Engineer: The target is a polyketide cyclase from Streptomyces: MAPQRHRYRFHGHWDLDAAPDAVYATLEAVEDYPAWWPQISCARLDRHSGTLGVRSFLPHELRLTARERRRDPRARVLEAALDGDLTGRVRWSVLPHGTGSRARFEQDVELRDPGMRRWAPLARPVFRAAHSWVMRRGRRGLRRRLERPAAGI

The starting design is a 92-residue minibinder: SKRYEFVKSLTPEQREILLKEKLEAAAEFKEFIPSFIDEVAEAARKNVNSEEEEAEFFKWLRKGLKKELKILGEELDTVKAVEQVKKEEAAQ

The two are predicted to dock like this:
């Protein structure tokens, strides 16, 4: 039996009561993600690429490099290629929505973490749940940063 | 402790904001975890053919859950610290 691929496609959106340009600017500032996104343990950029740490329900923190593919403030699109414990691509698109914004995400990634690949079919629901949790915490963090004053904490 | 001293250094208004944020995060985690565990248990029943494999899988998963539970524990300790400071100030 051929091994199953650890490819995942995720898409969805976050609706925010904030202007599209403010949402875009916050998503563009990747080095600041750890300040509002608890699962992003570190983020460091060097021009058009950088490294990120992502923690979740997985036993191993995911370590990634990200290379900028698109940074389009006029269209409000951000796209990056990922490598490391995840490979693939991720995209944000920020649109006006009602009186605020809709931040759409699209992620097409392959999980390369050796522990997750060892438990391939068993790990799939774990990774999907971990991804969902990471995104729920990110949504809350972004809303707190933009819709209500952040405590200086 | 550093957490207690940090909380004590905040204004009452800042403490209420912090408390609300931590309580909401904890409530969301408590709502999420039972359904996550149910999904994982169902997947294990469908995909694991031996008790030894199942035990190894949950041992591996428990390591990851322990890390997330540490984050939740730190948030709850902050809530406890806020409550303790409020109680001590009311007694003065």

Where do they meet?

Analyst: Mainly along the binder's second and third helices. These cover a target loop containing Phe57, Leu58 and Pro59, and a largely nonpolar stretch from Trp119 to Trp133, followed by Arg136, Arg137, Arg140 and Arg144. Every structure and outcome here is computed, with no measurement behind it. Each design modifies the best one so far, the template.

Engineer: Take A25E, F32Y and E68V. In helix 2, Ala25 grazes target Arg137 and Arg140, and Phe32 lies against target Phe57, Ala129, Trp133 and Arg136. In helix 3, Glu68 meets target Ser56 and Phe57 and hydrogen-bonds to Trp133.

Analyst: The modelled interface deteriorates sharply, and the binder cannot be placed reliably. Burying a hydroxyl or losing the hydrogen bond could be responsible, but the three effects cannot be separated.

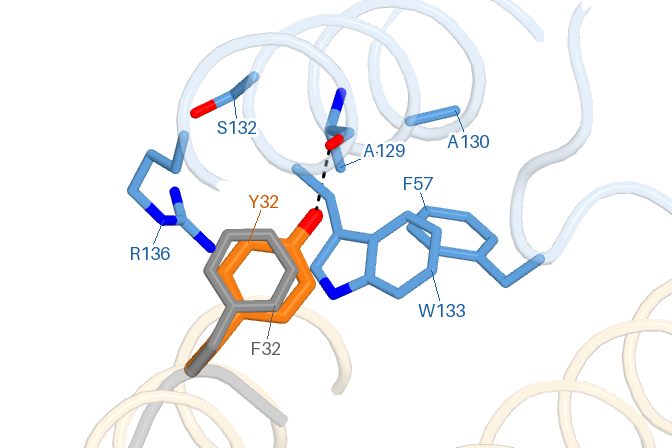
F32Y beside target Phe57, Ala129 and Trp133, with the old side chain gray, the new one orange and target residues blue. The close-ups each come from a single predicted structure, whose polar contacts are dashed; only those that persist from model to model count as bonds in the text.

Engineer: What about E24W and G64F? Glu24 forms a salt bridge with target Arg140, and Gly64, in helix 3, skims the target loop from Ser56 to Pro59.

Analyst: Predicted affinity falls steeply, with no dependable binding geometry. Tryptophan cannot keep the charge pair, and glycine may leave room for the loop that a ring would fill.

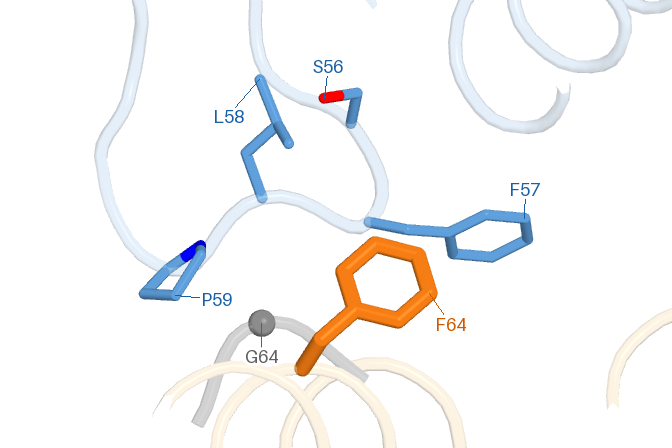
G64F overlaid on the template's pose, beside target Ser56 through Pro59.

Engineer: And F32N with F57M? Phe32 sits among target Phe57, Ala129, Trp133 and Arg136. The binder's own Phe57, in helix 3, touches target Trp119, Leu122 and Val126.

Analyst: This design is far inferior by the score, and its placement is uncertain. Removing both rings probably leaves nonpolar target surface poorly covered, especially where small, polar asparagine stands in.

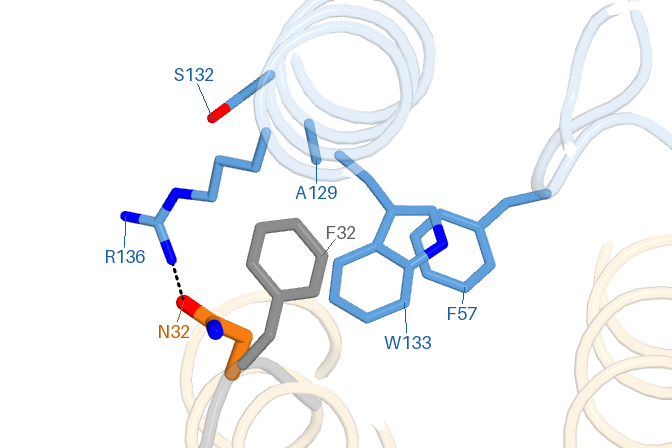
F32N among target Phe57, Ala129, Trp133 and Arg136.

Engineer: Next are E21H and G64K. Glu21, in helix 2, pairs with target Arg144, while Gly64 lies just off the target's Ser56 to Pro59 loop.

Analyst: Together they are predicted to be very harmful, and no trustworthy complex emerges. Histidine gives up a negative charge beside arginines, and lysine, like phenylalanine earlier, may crowd the loop.

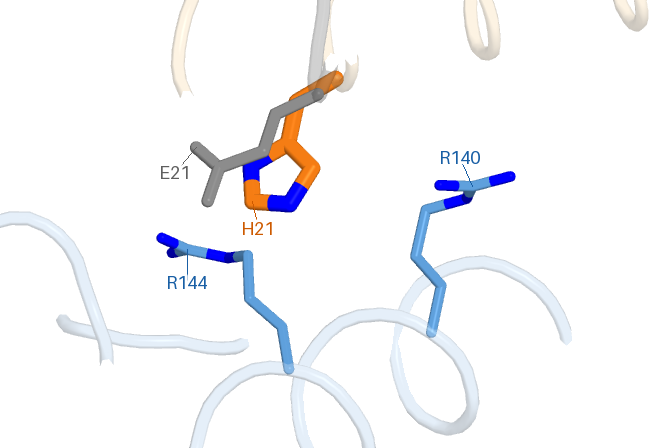
E21H overlaid on the template's pose, near target Arg140 and Arg144.

Engineer: How do E21D, V40M and I71L fare? Glu21 has its bridge to target Arg144, Val40 in helix 2 touches target Val126, and Ile71 in helix 3 brushes target Arg55.

Analyst: The modelled interface improves, and this becomes the template. Asp21 pairs with both target Arg140 and Arg144, Met40 reaches target Pro125 as well as Val126, and Leu71 only grazes target Gln39 and Arg55. Better charge pairing and a longer nonpolar side chain are plausible contributors, though neither is isolated.

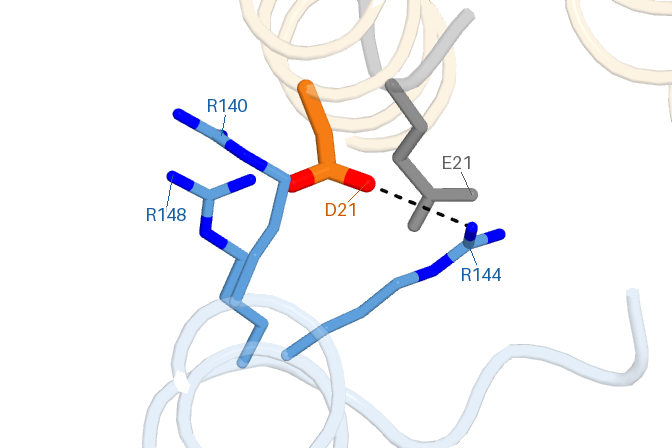
E21D with target Arg140, Arg144 and Arg148.

Engineer: Consider I17L, N47A and E68W. In helix 2, Ile17 touches target Arg148, and Asn47 target Pro121 and Leu122. Glu68 now hydrogen-bonds to target Gln39 and Trp133.

Analyst: The set is predicted to diminish binding greatly. Leu17 shifts to target Ala151, and Ala47 keeps only Pro121. Trp68 lies along target Arg55 to Phe57 and bonds to the Ser56 backbone, but the glutamate's hydrogen bonds are gone. Added bulk may be a poor substitute for them.

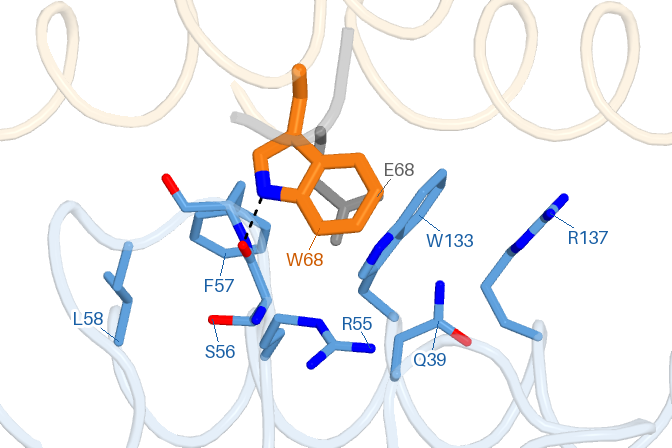
E68W amid target Gln39, Arg55, Ser56, Phe57 and Trp133.

Engineer: What of F29M, M40L and F57E? Phe29, in helix 2, rests on target Trp133, Met40 on target Pro125 and Val126, and binder Phe57 on target Trp119, Leu122 and Val126.

Analyst: Predicted affinity falls a long way, leaving no reliable pose to inspect. One likely cost is putting glutamate against a nonpolar patch, where it would shed water without gaining a charged partner.

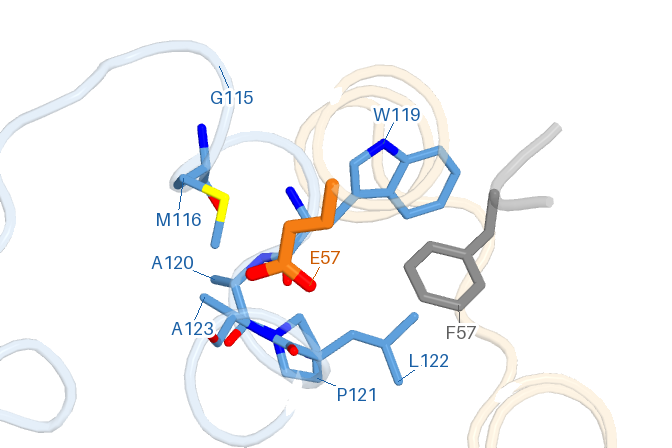
F57E overlaid on the template's pose, near target Trp119 and Leu122.

Engineer: Now I17Q, K22R and E28H, all in helix 2. Ile17 contacts target Arg148, Lys22 sits near the similarly charged target Arg144, and Glu28 touches target Trp133 and pairs with Arg140.

Analyst: By the score, the result is much inferior. Gln17 keeps its contact and Arg22 its unfavorable neighbor, while His28 hardly reaches Trp133. Target Arg140 loses its bridges to both binder positions 21 and 28, which may explain the drop.

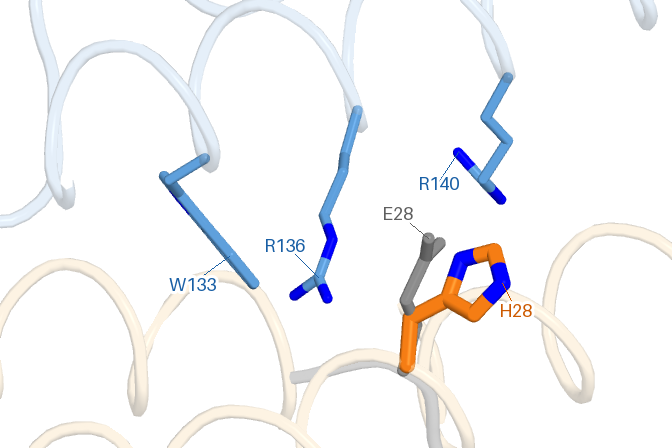
E28H beside target Trp133, Arg136 and Arg140.

Engineer: What happens with F6L, V48K and L71I? Phe6, in helix 1, touches target Ile153, loop residue Val48 meets target Leu122, and Leu71 skims target Gln39 and Arg55.

Analyst: The modelled interface deteriorates. Leu6 contacts target Ala151 and Ile153, and Ile71 rests on Arg55, but Lys48 finds no stable partner. Losing the nonpolar contact with Leu122 may outweigh the gains.

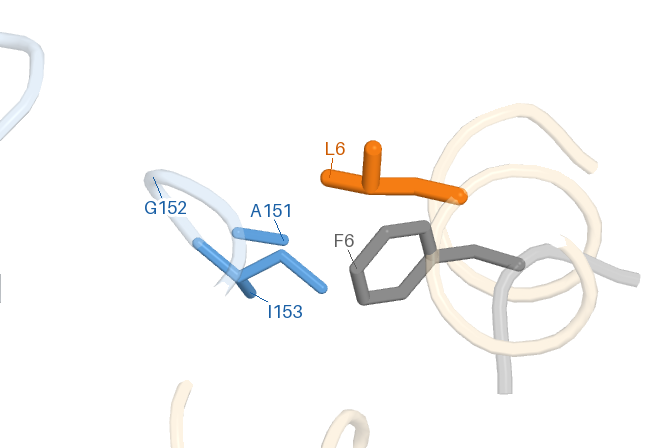
F6L near target Ala151, Gly152 and Ile153.

Engineer: And Q14F, F32L and E56Y? Gln14, in helix 2, has no consistent contact. Phe32 meets target Phe57, Ala129 and Trp133, and Glu56, in helix 3, lies against target Trp119.

Analyst: They are predicted to be strongly harmful, with no convincing placement. Tyrosine, asparagine and leucine at binder position 32 all accompany large losses, suggesting a close fit for phenylalanine, although each comes with other mutations.

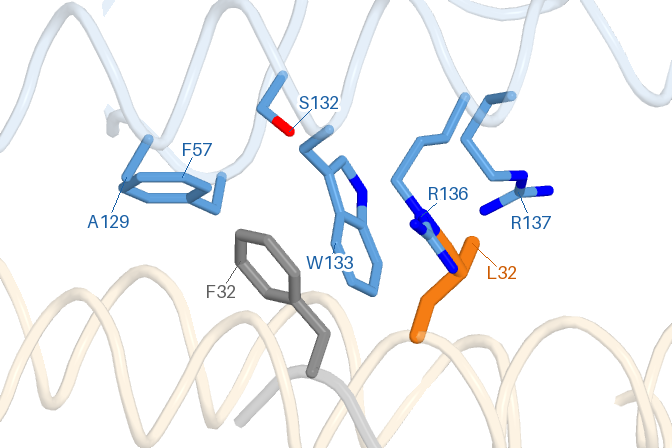
F32L among target Phe57, Ala129 and Trp133.

Engineer: Take A25K and A43V, in helix 2. Ala25 lightly touches target Arg140, and Ala43 just reaches target Leu122 and Pro125.

Analyst: The pair is predicted to diminish binding. Val43 settles against Leu122 and Pro125, but Lys25 brings positive charge up to target Arg144, and binder Asp21 loses its bridge to Arg140. Repulsion plausibly costs more than the packing returns.

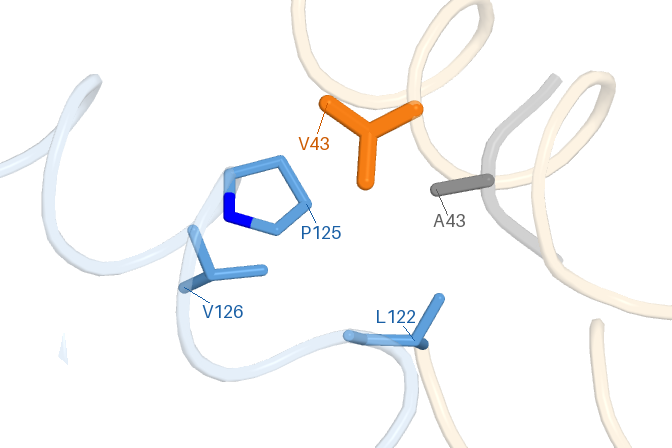
A43V beside target Leu122, Pro125 and Val126.

Engineer: How about F29Q and K63E? Phe29 leans on target Trp133, and Lys63, in helix 3, on target Pro59.

Analyst: This design is inferior by the score. Both new residues keep the same partners, so the contacts do not explain it. Glutamine may simply suit a tryptophan face less well than an aromatic ring does.

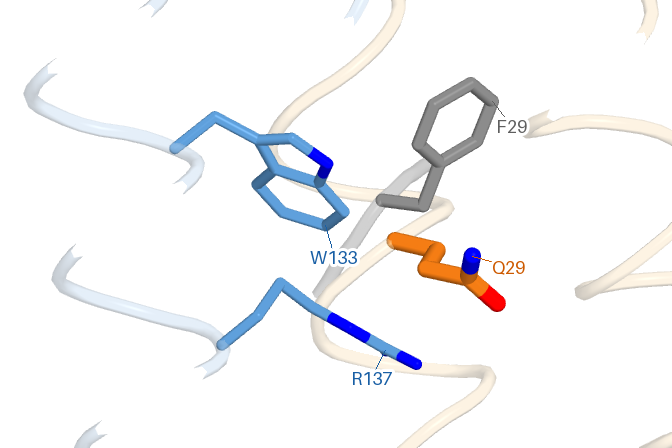
F29Q with target Trp133 and Arg137.

Engineer: Next, M40Y, W60F and L61M. Met40 covers target Pro125 and Val126. In helix 3, Trp60 spans target Leu58, Pro59, Met116, Trp119 and Val126, while Leu61 grazes target Phe57 and Val126.

Analyst: Predicted affinity falls. Tyr40 moves to target Leu122. Phe60 gives up Leu58 and Val126, which Met61 picks up, and binder Lys67 loses its hydrogen bond to the Pro59 backbone. Methionine may only partly compensate for the smaller ring.

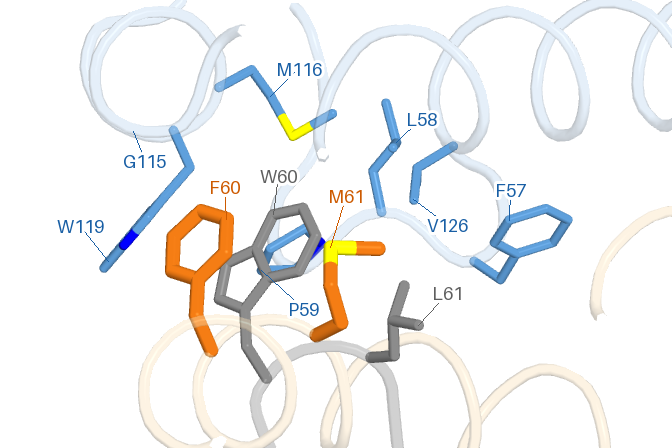
W60F and L61M amid target Leu58, Pro59, Met116, Trp119 and Val126.

Engineer: What do N47S and K63E do? Asn47 touches target Pro121 and Leu122, and Lys63 touches target Pro59.

Analyst: They are predicted to boost binding, and both enter the template. Their own partners stay the same, but binder Phe29 gains target Arg137, and binder Glu75 pairs with target Arg144. A more negative binder may suit this arginine-rich site. K63E also appears in the inferior design with F29Q, which casts suspicion on that glutamine without showing which mutation helps here.

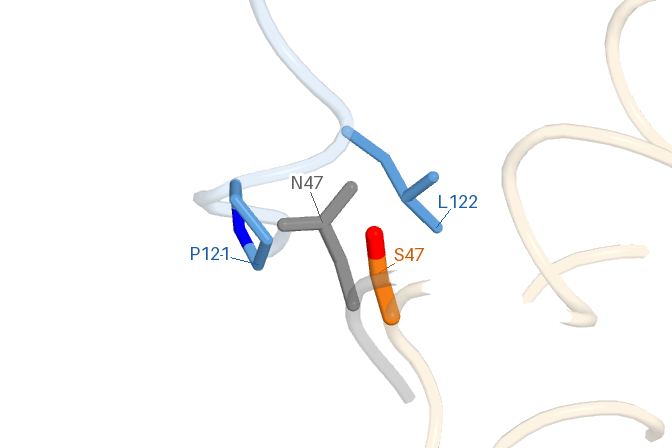
N47S beside target Pro121 and Leu122.

Engineer: And W60M alone? Trp60 still contacts target Leu58, Pro59, Met116, Trp119 and Val126.

Analyst: The modelled interface deteriorates severely. Met60 retains only Pro59 and Trp119, and binder Phe29 and Glu63 also lose contacts. Here the loss belongs to one mutation. The broad indole probably links the target's loop to its helical patch in a way a slender side chain cannot.

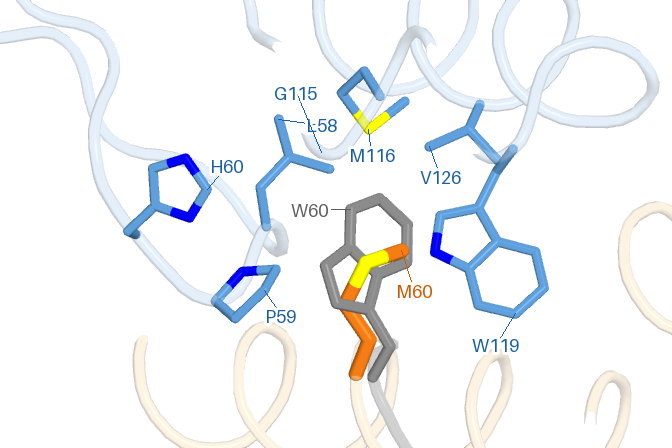
W60M among target Leu58, Pro59, Met116, Trp119 and Val126.

Engineer: What about K67F? Lys67, in helix 3, lies against target Arg55 and hydrogen-bonds to the backbone of target Pro59.

Analyst: Predicted affinity rises, and the mutation is kept. Phe67 rests against target Gln39, Arg55 and Ser56. Binder Glu68 gains a hydrogen bond to Ser56 and binder Ile33 meets target Phe57, though some contacts elsewhere lapse. Replacing a positive charge beside arginine with a flat ring seems worth the lost backbone bond.

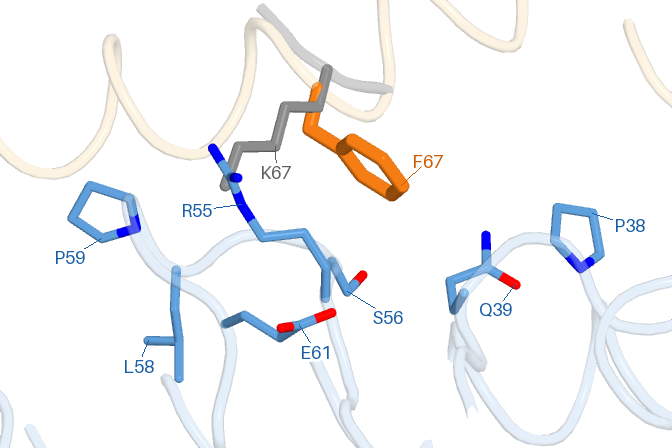
K67F with target Gln39, Arg55, Ser56 and Pro59.

Engineer: Which design is best overall?

Analyst: The one carrying E21D, V40M, N47S, K63E, K67F and I71L. It is far superior to the start by the score, and its interface is predicted with confidence.

Its sequence is: SKRYEFVKSLTPEQREILLKDKLEAAAEFKEFIPSFIDEMAEAARKSVNSEEEEAEFFKWLREGLKFELKLLGEELDTVKAVEQVKKEEAAQ

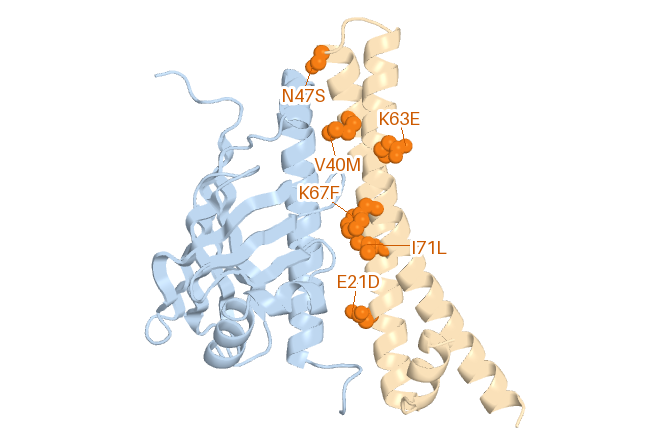
The final complex, with the target pale blue, the binder pale orange and side chains that differ from the start as orange spheres.

Engineer: So what does this target want from a binder?

Analyst: The predictions favor an aromatic core flanked by acids. The clearest evidence, from single mutations, supports binder Trp60 between target Pro59 and Trp119, and binder Phe67 against target Arg55. Combined mutations suggest keeping binder Phe29 and Phe32 at target Trp133, and binder Phe57 and Met40 around target Val126. They also favor acids at binder positions 21, 24 and 28, facing target Arg140 and Arg144, and binder Glu68 for its hydrogen bonds.

On the binder, the predictions argue against shrinking Trp60 and, less directly, against replacing the core rings with polar groups, adding bulk at Gly64, or placing positive charge beside the target's arginines.